A small helical binder has to solve two chemical problems at once on Mini-ribonuclease 3 from Clostridiaceae. The site offers hydrophobic side chains displayed on helices, and beside them charged groups and loops with exposed backbone. Covering the first kind of surface releases water, while covering the second is costly unless the binder supplies new polar partners. Every structure and outcome described here comes from computer prediction, and none has been checked by experiment.

The target sequence is: MEKKDAINLNPLILAFVGDSTFENFVRERIIRRGTASLPHKLHIEAIRYVKAANQSYIMEVIESLLSEEEAYIYKRGRNMKSMTVPKNAKVIDYRRATGFEALIGYLFLTGEEKRLNEIMELSAKAIEERKDEAHRDMKGVNDNGQERRT

The starting binder is: GDGDVDEAVRLFARLAKGINKALVERAIRLVRRLSRRQRKRLVKRLAPYVNDGNERFFFNVKKYILQLGDDDDDDDD

In silico complex, binder last:
């Protein structure tokens, strides 16, 4: 897809594309690392990366590394005027996660394969290298259904 | 007609299992041509495909489809 067409796409399109793109990357990464080989365990491990609160954290780490164009796309997804969020989601986390997914979807649709992989690697590393990751993630897993309800 | 709704269901069901650029472009064009009534039927028919692993994907898809509204039947693109 040409950049001029993708940059003007509805951010919800970019977000649902990015959601699928990043989750596939995460699942491949978990399998390669040998930490989960069963579908159920793979799903549990993927939550660390795809939960909205954790994607909100990813954006805290990587936002300063974005180009102007990438930051524009992220902000369009984050600042959508949609007032509907999943019932148990914090609004700010859901908005940031939607922005993150819109960025991933944009890079995927425009064929920016090298940059896409770089961003997804940085994002996964942010989760994996988080200093208090185990403590915070255990609390989120215990309290968290996926924010992808309904 | 109903054939277009059937095709849209198949496209989004496939996209939920693996994203594909050509399928995304086809799905967008198809949904923009659906009537308001057809878009409502599409959303209803996607419900059986939703599970714990793809809830956010379908949440965003359904919001997109419903956000189009009636005046998107006259889309200038």
């Amino acid at each position: 897809m040409e950049k001029k067409d993708a940059i003007n796409l509805n951010p919800l399109i970019l977000a649902f594309v990015g959601d699928s793109t990043f989750e596939n990357f995460v699942r491949e990464r978990i399998i390669r690392r040998g930490t989960a080989s069963l579908p159920h365990k793979l799903h549990i491990e993927a939550i660390r990366y795809v939960k909205a609160a954790n994607q909100s954290y990813i954006m805290e780490v990587i936002e300063s590394l974005l180009s102007e164009e990438e930051a524009y796309i992220y902000k369009r997804g984050r600042n959508m005027k949609s007032m509907t969020v999943p019932k148990n989601a914090k609004v700010i986390d859901y908005r940031r996660a939607t922005g993150f997914e819109a960025l991933i979807g944009y890079l995927f649709l425009t064929g920016e394969e090298k940059r896409l992989n770089e961003i997804m690697e940085l994002s996964a590393k942010a989760i994996e290298e988080r200093k208090d990751e185990a403590h915070r993630d255990m609390k989120g897993v215990n309290d968290n259904g996926q924010e992808r309800r309904t | 007609g109903d054939g277009d709704v059937d095709e849209a269901v198949r496209l989004f069901a496939r996209l939920a299992k693996g994203i594909n650029k050509a399928l995304v472009e086809r799905a967008i064009r198809l949904v923009r041509r659906l009537s308001r009534r057809q878009r409502k039927r599409l959303v209803k028919r996607l419900a059986p495909y939703v599970n714990d692993g793809n809830e956010r994907f379908f949440f965003n898809v359904k919001k997109y489809i419903l956000q189009l509204g009636d005046d998107d039947d006259d889309d200038d693109d």

In the starting model, the binder's fourth helix lies across the target's L12, I13 and F16, while its second helix and the preceding loop meet the target's V17, F108 and L109. Each round makes replacements in the best design so far, called the reference. Replaced residues always belong to the binder, and the partners they touch belong to the target.

Round 1 makes the replacement F59H in the fourth helix, where the phenylalanine rests against the target's T84 and Y94. Predicted binding is about the same, and the reference stays. The histidine forms a hydrogen bond to Y94, which may simply offset the loss of nonpolar packing.

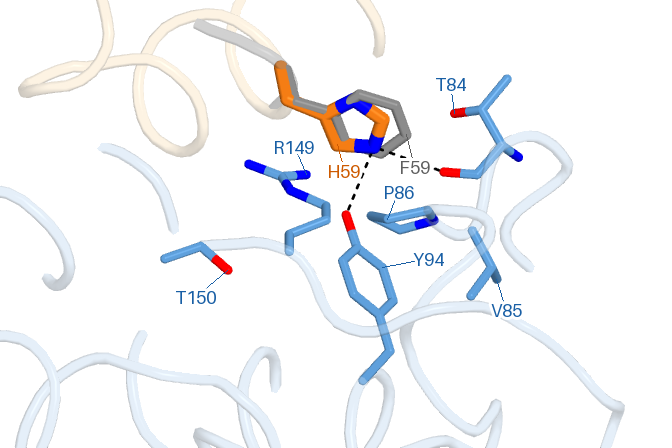
F59H is shown near the target's T84, P86 and Y94, with the old side chain gray, the new one orange and target residues blue. Throughout, dashed lines are the polar contacts of just the one model drawn; the text counts only contacts that most of the models share.

In round 2, F59Y adds a hydroxyl to that same ring against T84 and Y94. The variant is expected to bind about as well as the reference and is set aside. Tyrosine keeps the packing on Y94 and hydrogen-bonds to the T84 backbone. A bond that replaces one to water often brings little net gain.

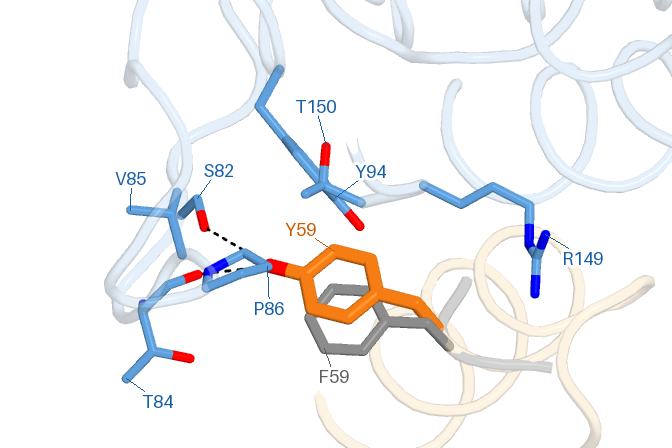
F59Y is shown with the target's T84, V85, P86 and Y94.

Round 3 tries E55G, removing a fourth-helix glutamate that only grazes the target's R148 and R149. A weaker binder is expected. Glycine makes no lasting contact, although the binder's R56 gains packing on A52 and E101. The contacts explain little here; glycine may loosen the helix, or the acid may have offered a general attraction to the arginines.

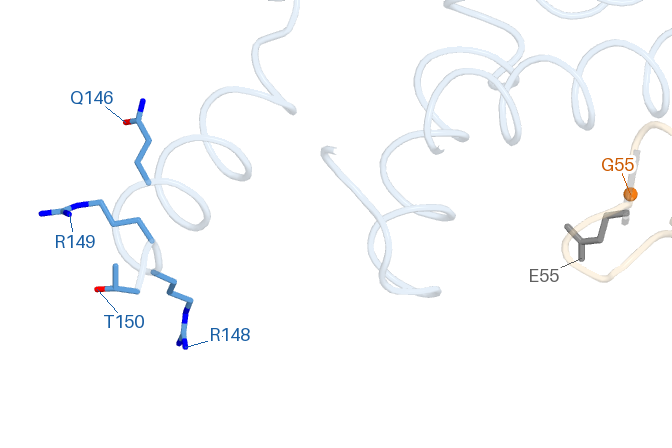
E55G is shown beside the target's R148, R149 and T150.

Round 4 combines G53N/Y64L. The loop glycine lies lightly against the target's E23, and the fourth-helix tyrosine covers N10, L12 and I13. The pair is expected to be a much weaker binder, and no reliable complex emerges. Leucine may cover too little of the patch, or asparagine may disturb the loop, but the effects cannot be separated.

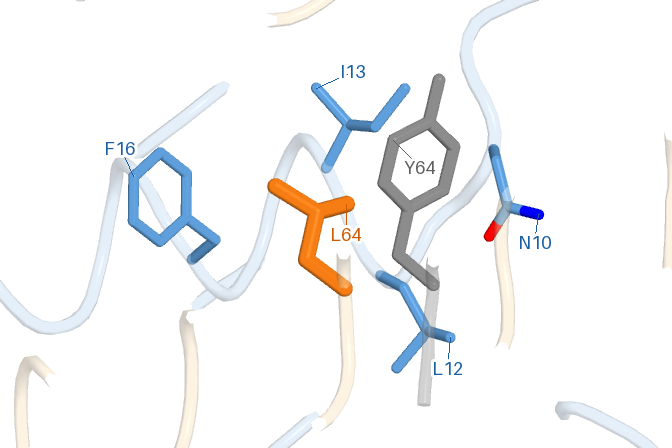
Y64L is shown with the target's N10, L12, I13 and F16.

Round 5 turns to V61G, at a fourth-helix valine that leans on the target's F16. This variant, too, is predicted to be a far weaker binder, with no trustworthy placement on the target. Glycine removes a hydrophobic contact and makes the helix more flexible, and either could undermine the interface.

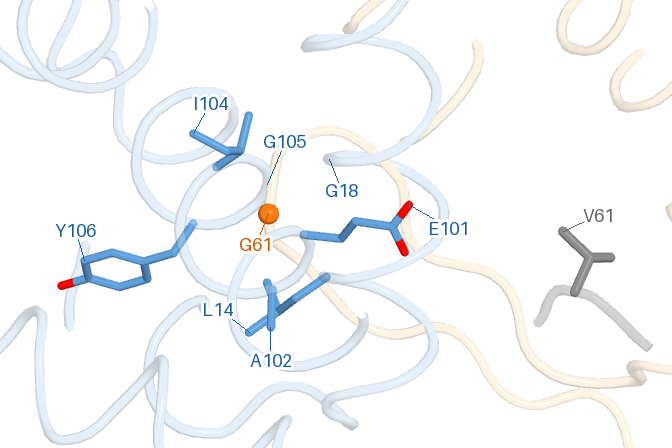
V61G, laid onto the earlier design's pose, is shown with the target's L14, G18, E101 and G105.

In round 6, K63Q replaces a fourth-helix lysine that lies along the target's L12. The result is expected to be a much stronger binder and becomes the reference. Glutamine keeps L12, packs against T84 and hydrogen-bonds to its backbone, while the binder's Q67 gains bonds to the side chain and backbone of S82. A neutral amide probably suits this boundary between hydrophobic surface and loop better than a charge does, letting the helix fasten the loop.

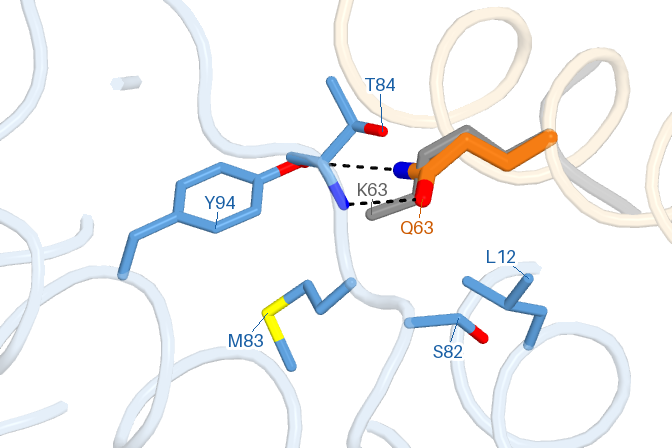
K63Q is shown with the target's L12, S82, M83 and T84.

Round 7 introduces N60H, where the asparagine touches the target's L12 and F16 from the fourth helix. A stronger binder is expected, so the histidine joins Q63 in the reference. Its ring packs on A15 and F16 and forms a hydrogen bond to E101. Histidine seems to answer both demands of this spot, with a flat face for the nonpolar residues and a polar edge for the carboxylate.

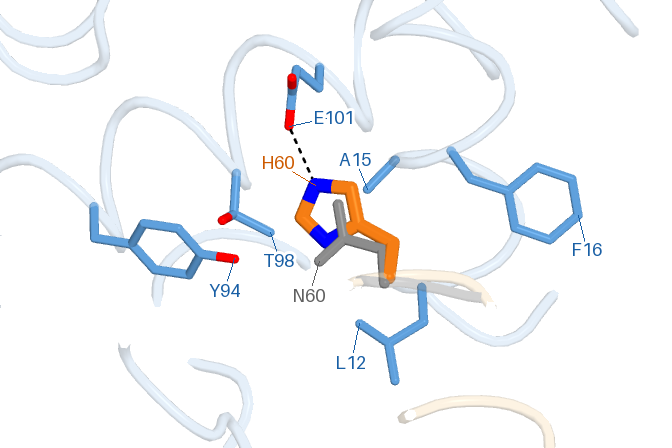
N60H is shown with the target's L12, A15, F16 and E101.

Round 8 tests F59W, the phenylalanine now lying against the target's T84, V85, P86 and Y94. The variant is expected to be a weaker binder and is dropped. Tryptophan only skims M83, T84 and Y94, and the binder's Q63 loses its bond to the T84 backbone. The larger ring probably fits poorly and disturbs the loop.

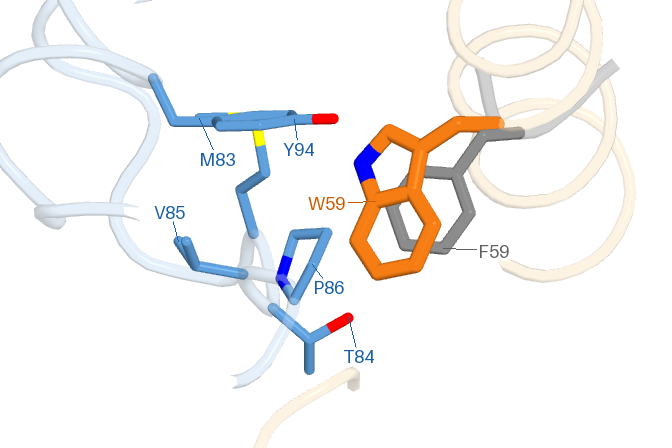
F59W is shown with the target's M83, T84, P86 and Y94.

Round 9 pairs R14S/Y64W. The arginine, in the first helix, has no persistent partner, while the tyrosine covers the target's N10, L12 and I13. Together they are expected to make a stronger binder, and both enter the reference. Serine remains free of the target, whereas tryptophan keeps the tyrosine's contacts and extends to F16. The binder's R56 also comes near the like-charged R149. Broader hydrophobic coverage is a plausible cause of the gain, though neither replacement is tested alone.

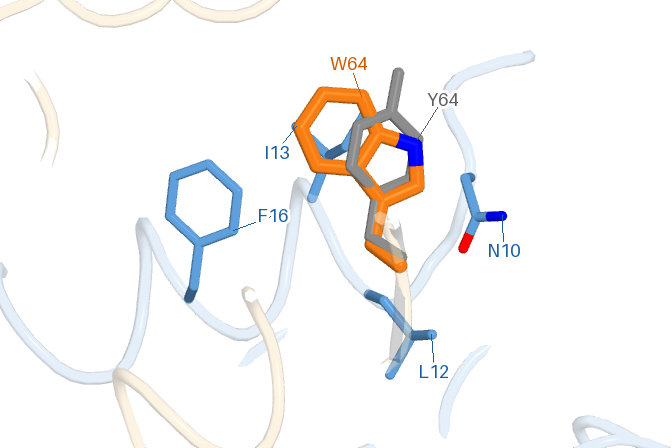
Y64W is shown with the target's N10, L12, I13 and F16.

Round 10 makes G53S in the loop, where the glycine backbone now hydrogen-bonds to the target's R149. No real change in binding is expected, and glycine stays. Serine gives up that bond and merely brushes E23, R27 and H43, which suggests that the link to R149 contributes little.

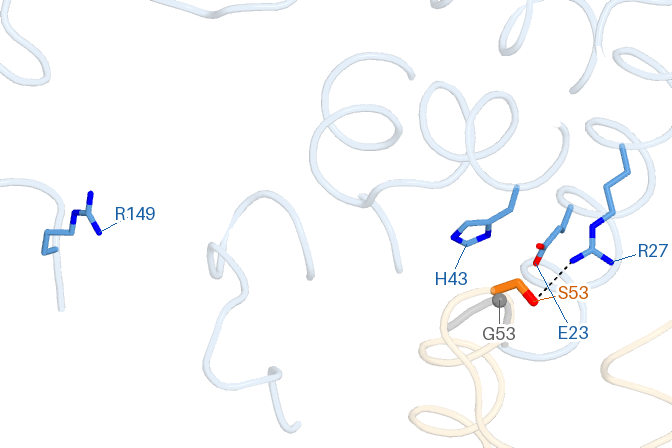
G53S is shown with the target's E23, R27, H43 and R149.

Round 11 joins G53S/F59H, replacing the glycine bonded to the target's R149 and the ring packed on T84, P86 and Y94. Predicted strength is again level with the reference, which stands. Serine grazes E23 and R27, and histidine bonds to Y94 and the T84 backbone. The binder's R56 moves clear of R149, but its Q67 loses the bond to the S82 backbone, so gains and losses may cancel.

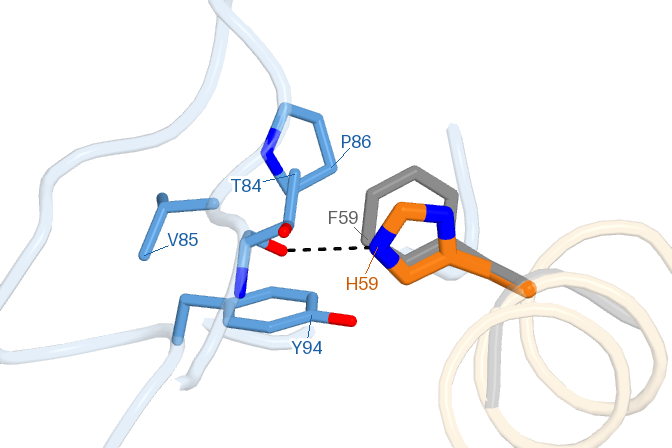
F59H is shown with the target's T84, V85, P86 and Y94.

In round 12, K21T shortens a second-helix lysine that rests on the target's F108. The variant is expected to be neither a stronger nor a weaker binder and is not kept. Threonine packs on L109 instead, and the binder's R56 again leaves R149. A modest nonpolar contact from either side chain appears to suffice.

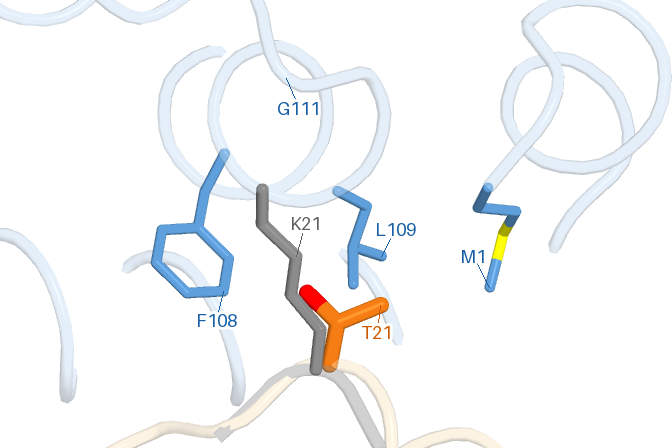
K21T is shown with the target's M1, F108, L109 and G111.

Round 13 applies I28P/Q67M. The second-helix isoleucine touches the target's I13, and the fourth-helix glutamine hydrogen-bonds to N10 and S82. A far weaker binder is expected, and the complex cannot be modelled with confidence. Proline tends to break a helix, and methionine cannot reproduce the amide's bonds, so either could be responsible.

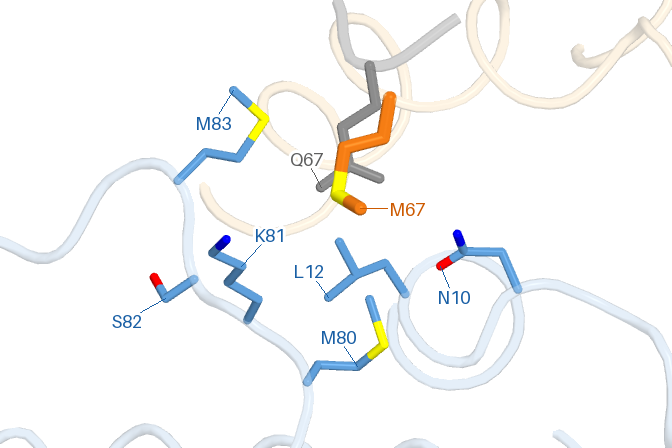
Q67M is shown with the target's N10, L12, S82 and M83.

Round 14 brings N54K/F59L, at a loop asparagine that scarcely meets the target's R149 and the phenylalanine against T84, P86 and Y94. Binding is predicted to be essentially unchanged, leaving the reference in place. Lysine forms a salt bridge with E23, while leucine only skims P86 and Y94. The binder's R56 loses a salt bridge to D19, and its Q67 the bond to the S82 backbone. The new ion pair may just compensate.

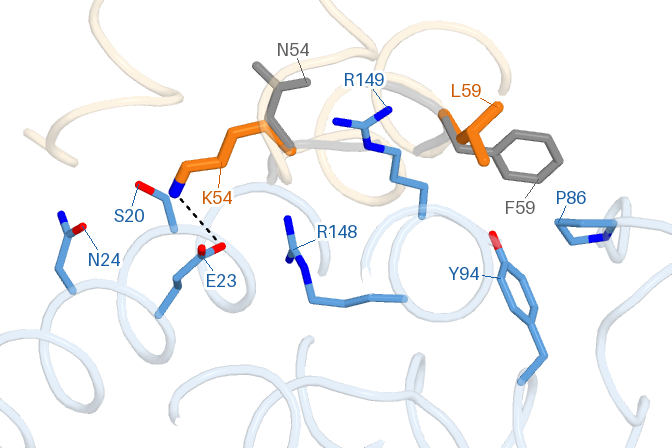
N54K/F59L is shown with the target's E23, P86, Y94 and R149.

Round 15 makes K17R at a first-helix position with no regular target contact. The expected binding is comparable, and lysine is retained. Arginine also finds no partner, as might be expected when one positive side chain replaces another away from the interface.

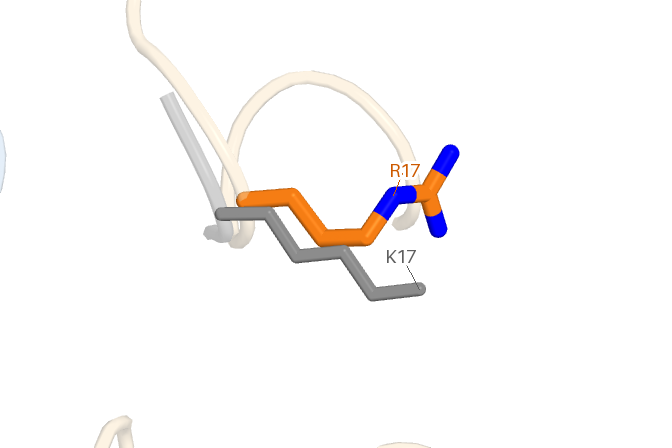
K17R is shown with no target residue close enough to draw.

Round 16 combines R56L/Q67N in the fourth helix. The arginine forms salt bridges with the target's D19 and E101, hydrogen-bonds to Q55 and the V50 backbone, and packs on A52 and Y94. The glutamine bonds to N10 and S82. This design is expected to be a much weaker binder. Leucine barely reaches D19, P86, Y94 and E101, and the shorter asparagine only brushes L12. The binder's H60 gains Y94, but its Q63 loses packing on T84 and its G53 the bond to R149. Polar networks vanish at both ends of the helix, and their shares in the loss are unknown.

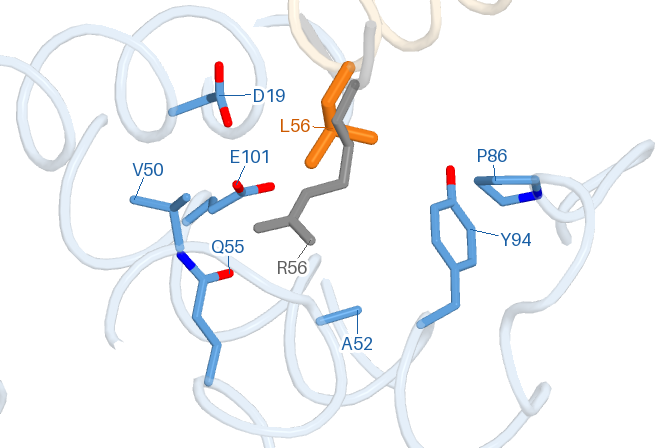
R56L is shown with the target's D19, V50, Q55 and E101.

Round 17 tries E55Q/H60W. The glutamate lies at the fringe of the target's R148 and T150, and the histidine packs on L12, A15, F16 and T98 while bonding to E101. The prediction is a weaker binder. The new glutamine has no stable partner. Tryptophan keeps the histidine's contacts and adds M83 and Y94, while the binder's Q63 loses M83. Crowding is one possible cause; another is removal of the negative charge, which would also fit E55G.

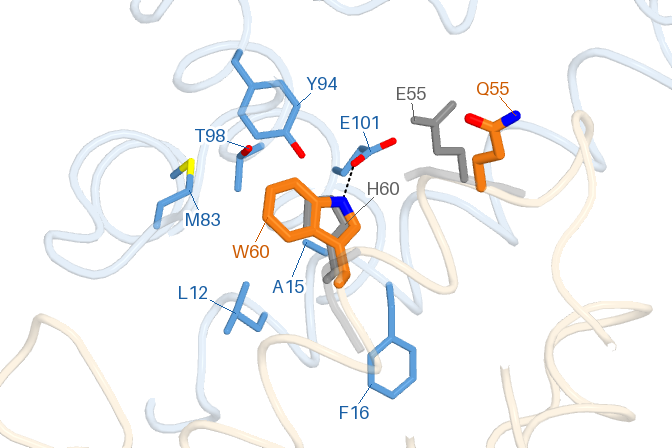
E55Q/H60W is shown with the target's L12, F16, M83, Y94 and E101.

Round 18 applies F59H alone to the current reference, whose phenylalanine touches the target's T84, P86 and Y94. The variant is expected to be an equally strong binder, near enough, and is not adopted. Histidine packs on T84 and bonds to its backbone, while the binder's G53 and R56 both part from R149. Polar bonding and aromatic packing again seem interchangeable here.

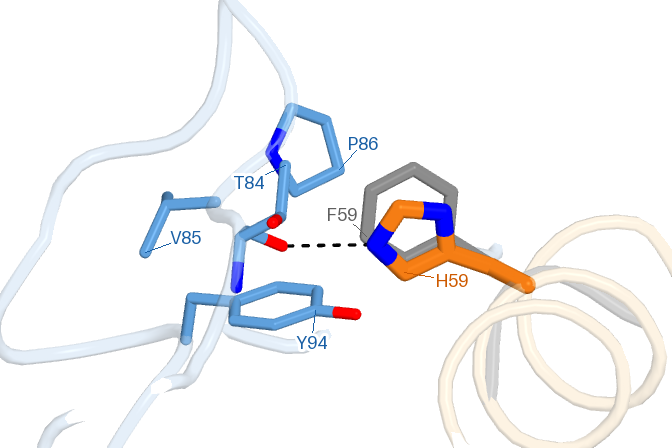
F59H is shown against the target's T84, V85, P86 and Y94.

The best design overall is the reference from round 9, carrying R14S/N60H/K63Q/Y64W. It has a confidently modelled interface and is expected to be a much stronger binder than the starting design.

Its sequence is: GDGDVDEAVRLFASLAKGINKALVERAIRLVRRLSRRQRKRLVKRLAPYVNDGNERFFFHVKQWILQLGDDDDDDDD

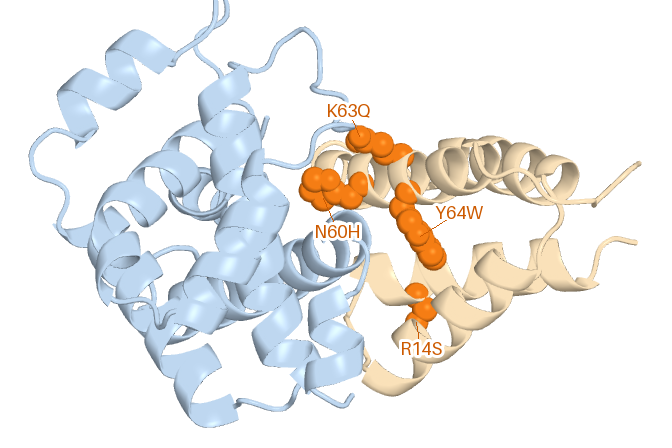
The final complex is shown with the target pale blue, the binder pale orange and the side chains that differ from the start as orange spheres.

For this target, the predictions favor a hydrophobic helix face bordered by well-matched polar groups. The binder's V61 and a large aromatic at 64 cover the target's patch of L12, I13 and F16, supported by the binder's F12, I28 and F57. Histidine at binder position 60 links that patch to the target's E101, and glutamine at 63, the largest predicted gain, ties down the target's T84 loop. The binder's R56, facing D19 and E101, and its Q67, facing N10 and S82, appear worth keeping, although they are changed only in combination. An acid at binder position 55 is also favored.

Binder positions 17, 21, 53 and 59 accept some alternatives without predicted benefit. The predictions argue against glycine at 55 or 61 and tryptophan at 59. Less certainly, because these come paired with other replacements, they also argue against proline at 28, tryptophan at 60, leucine at 56 or 64, asparagine at 53, and a shorter or nonpolar side chain at 67.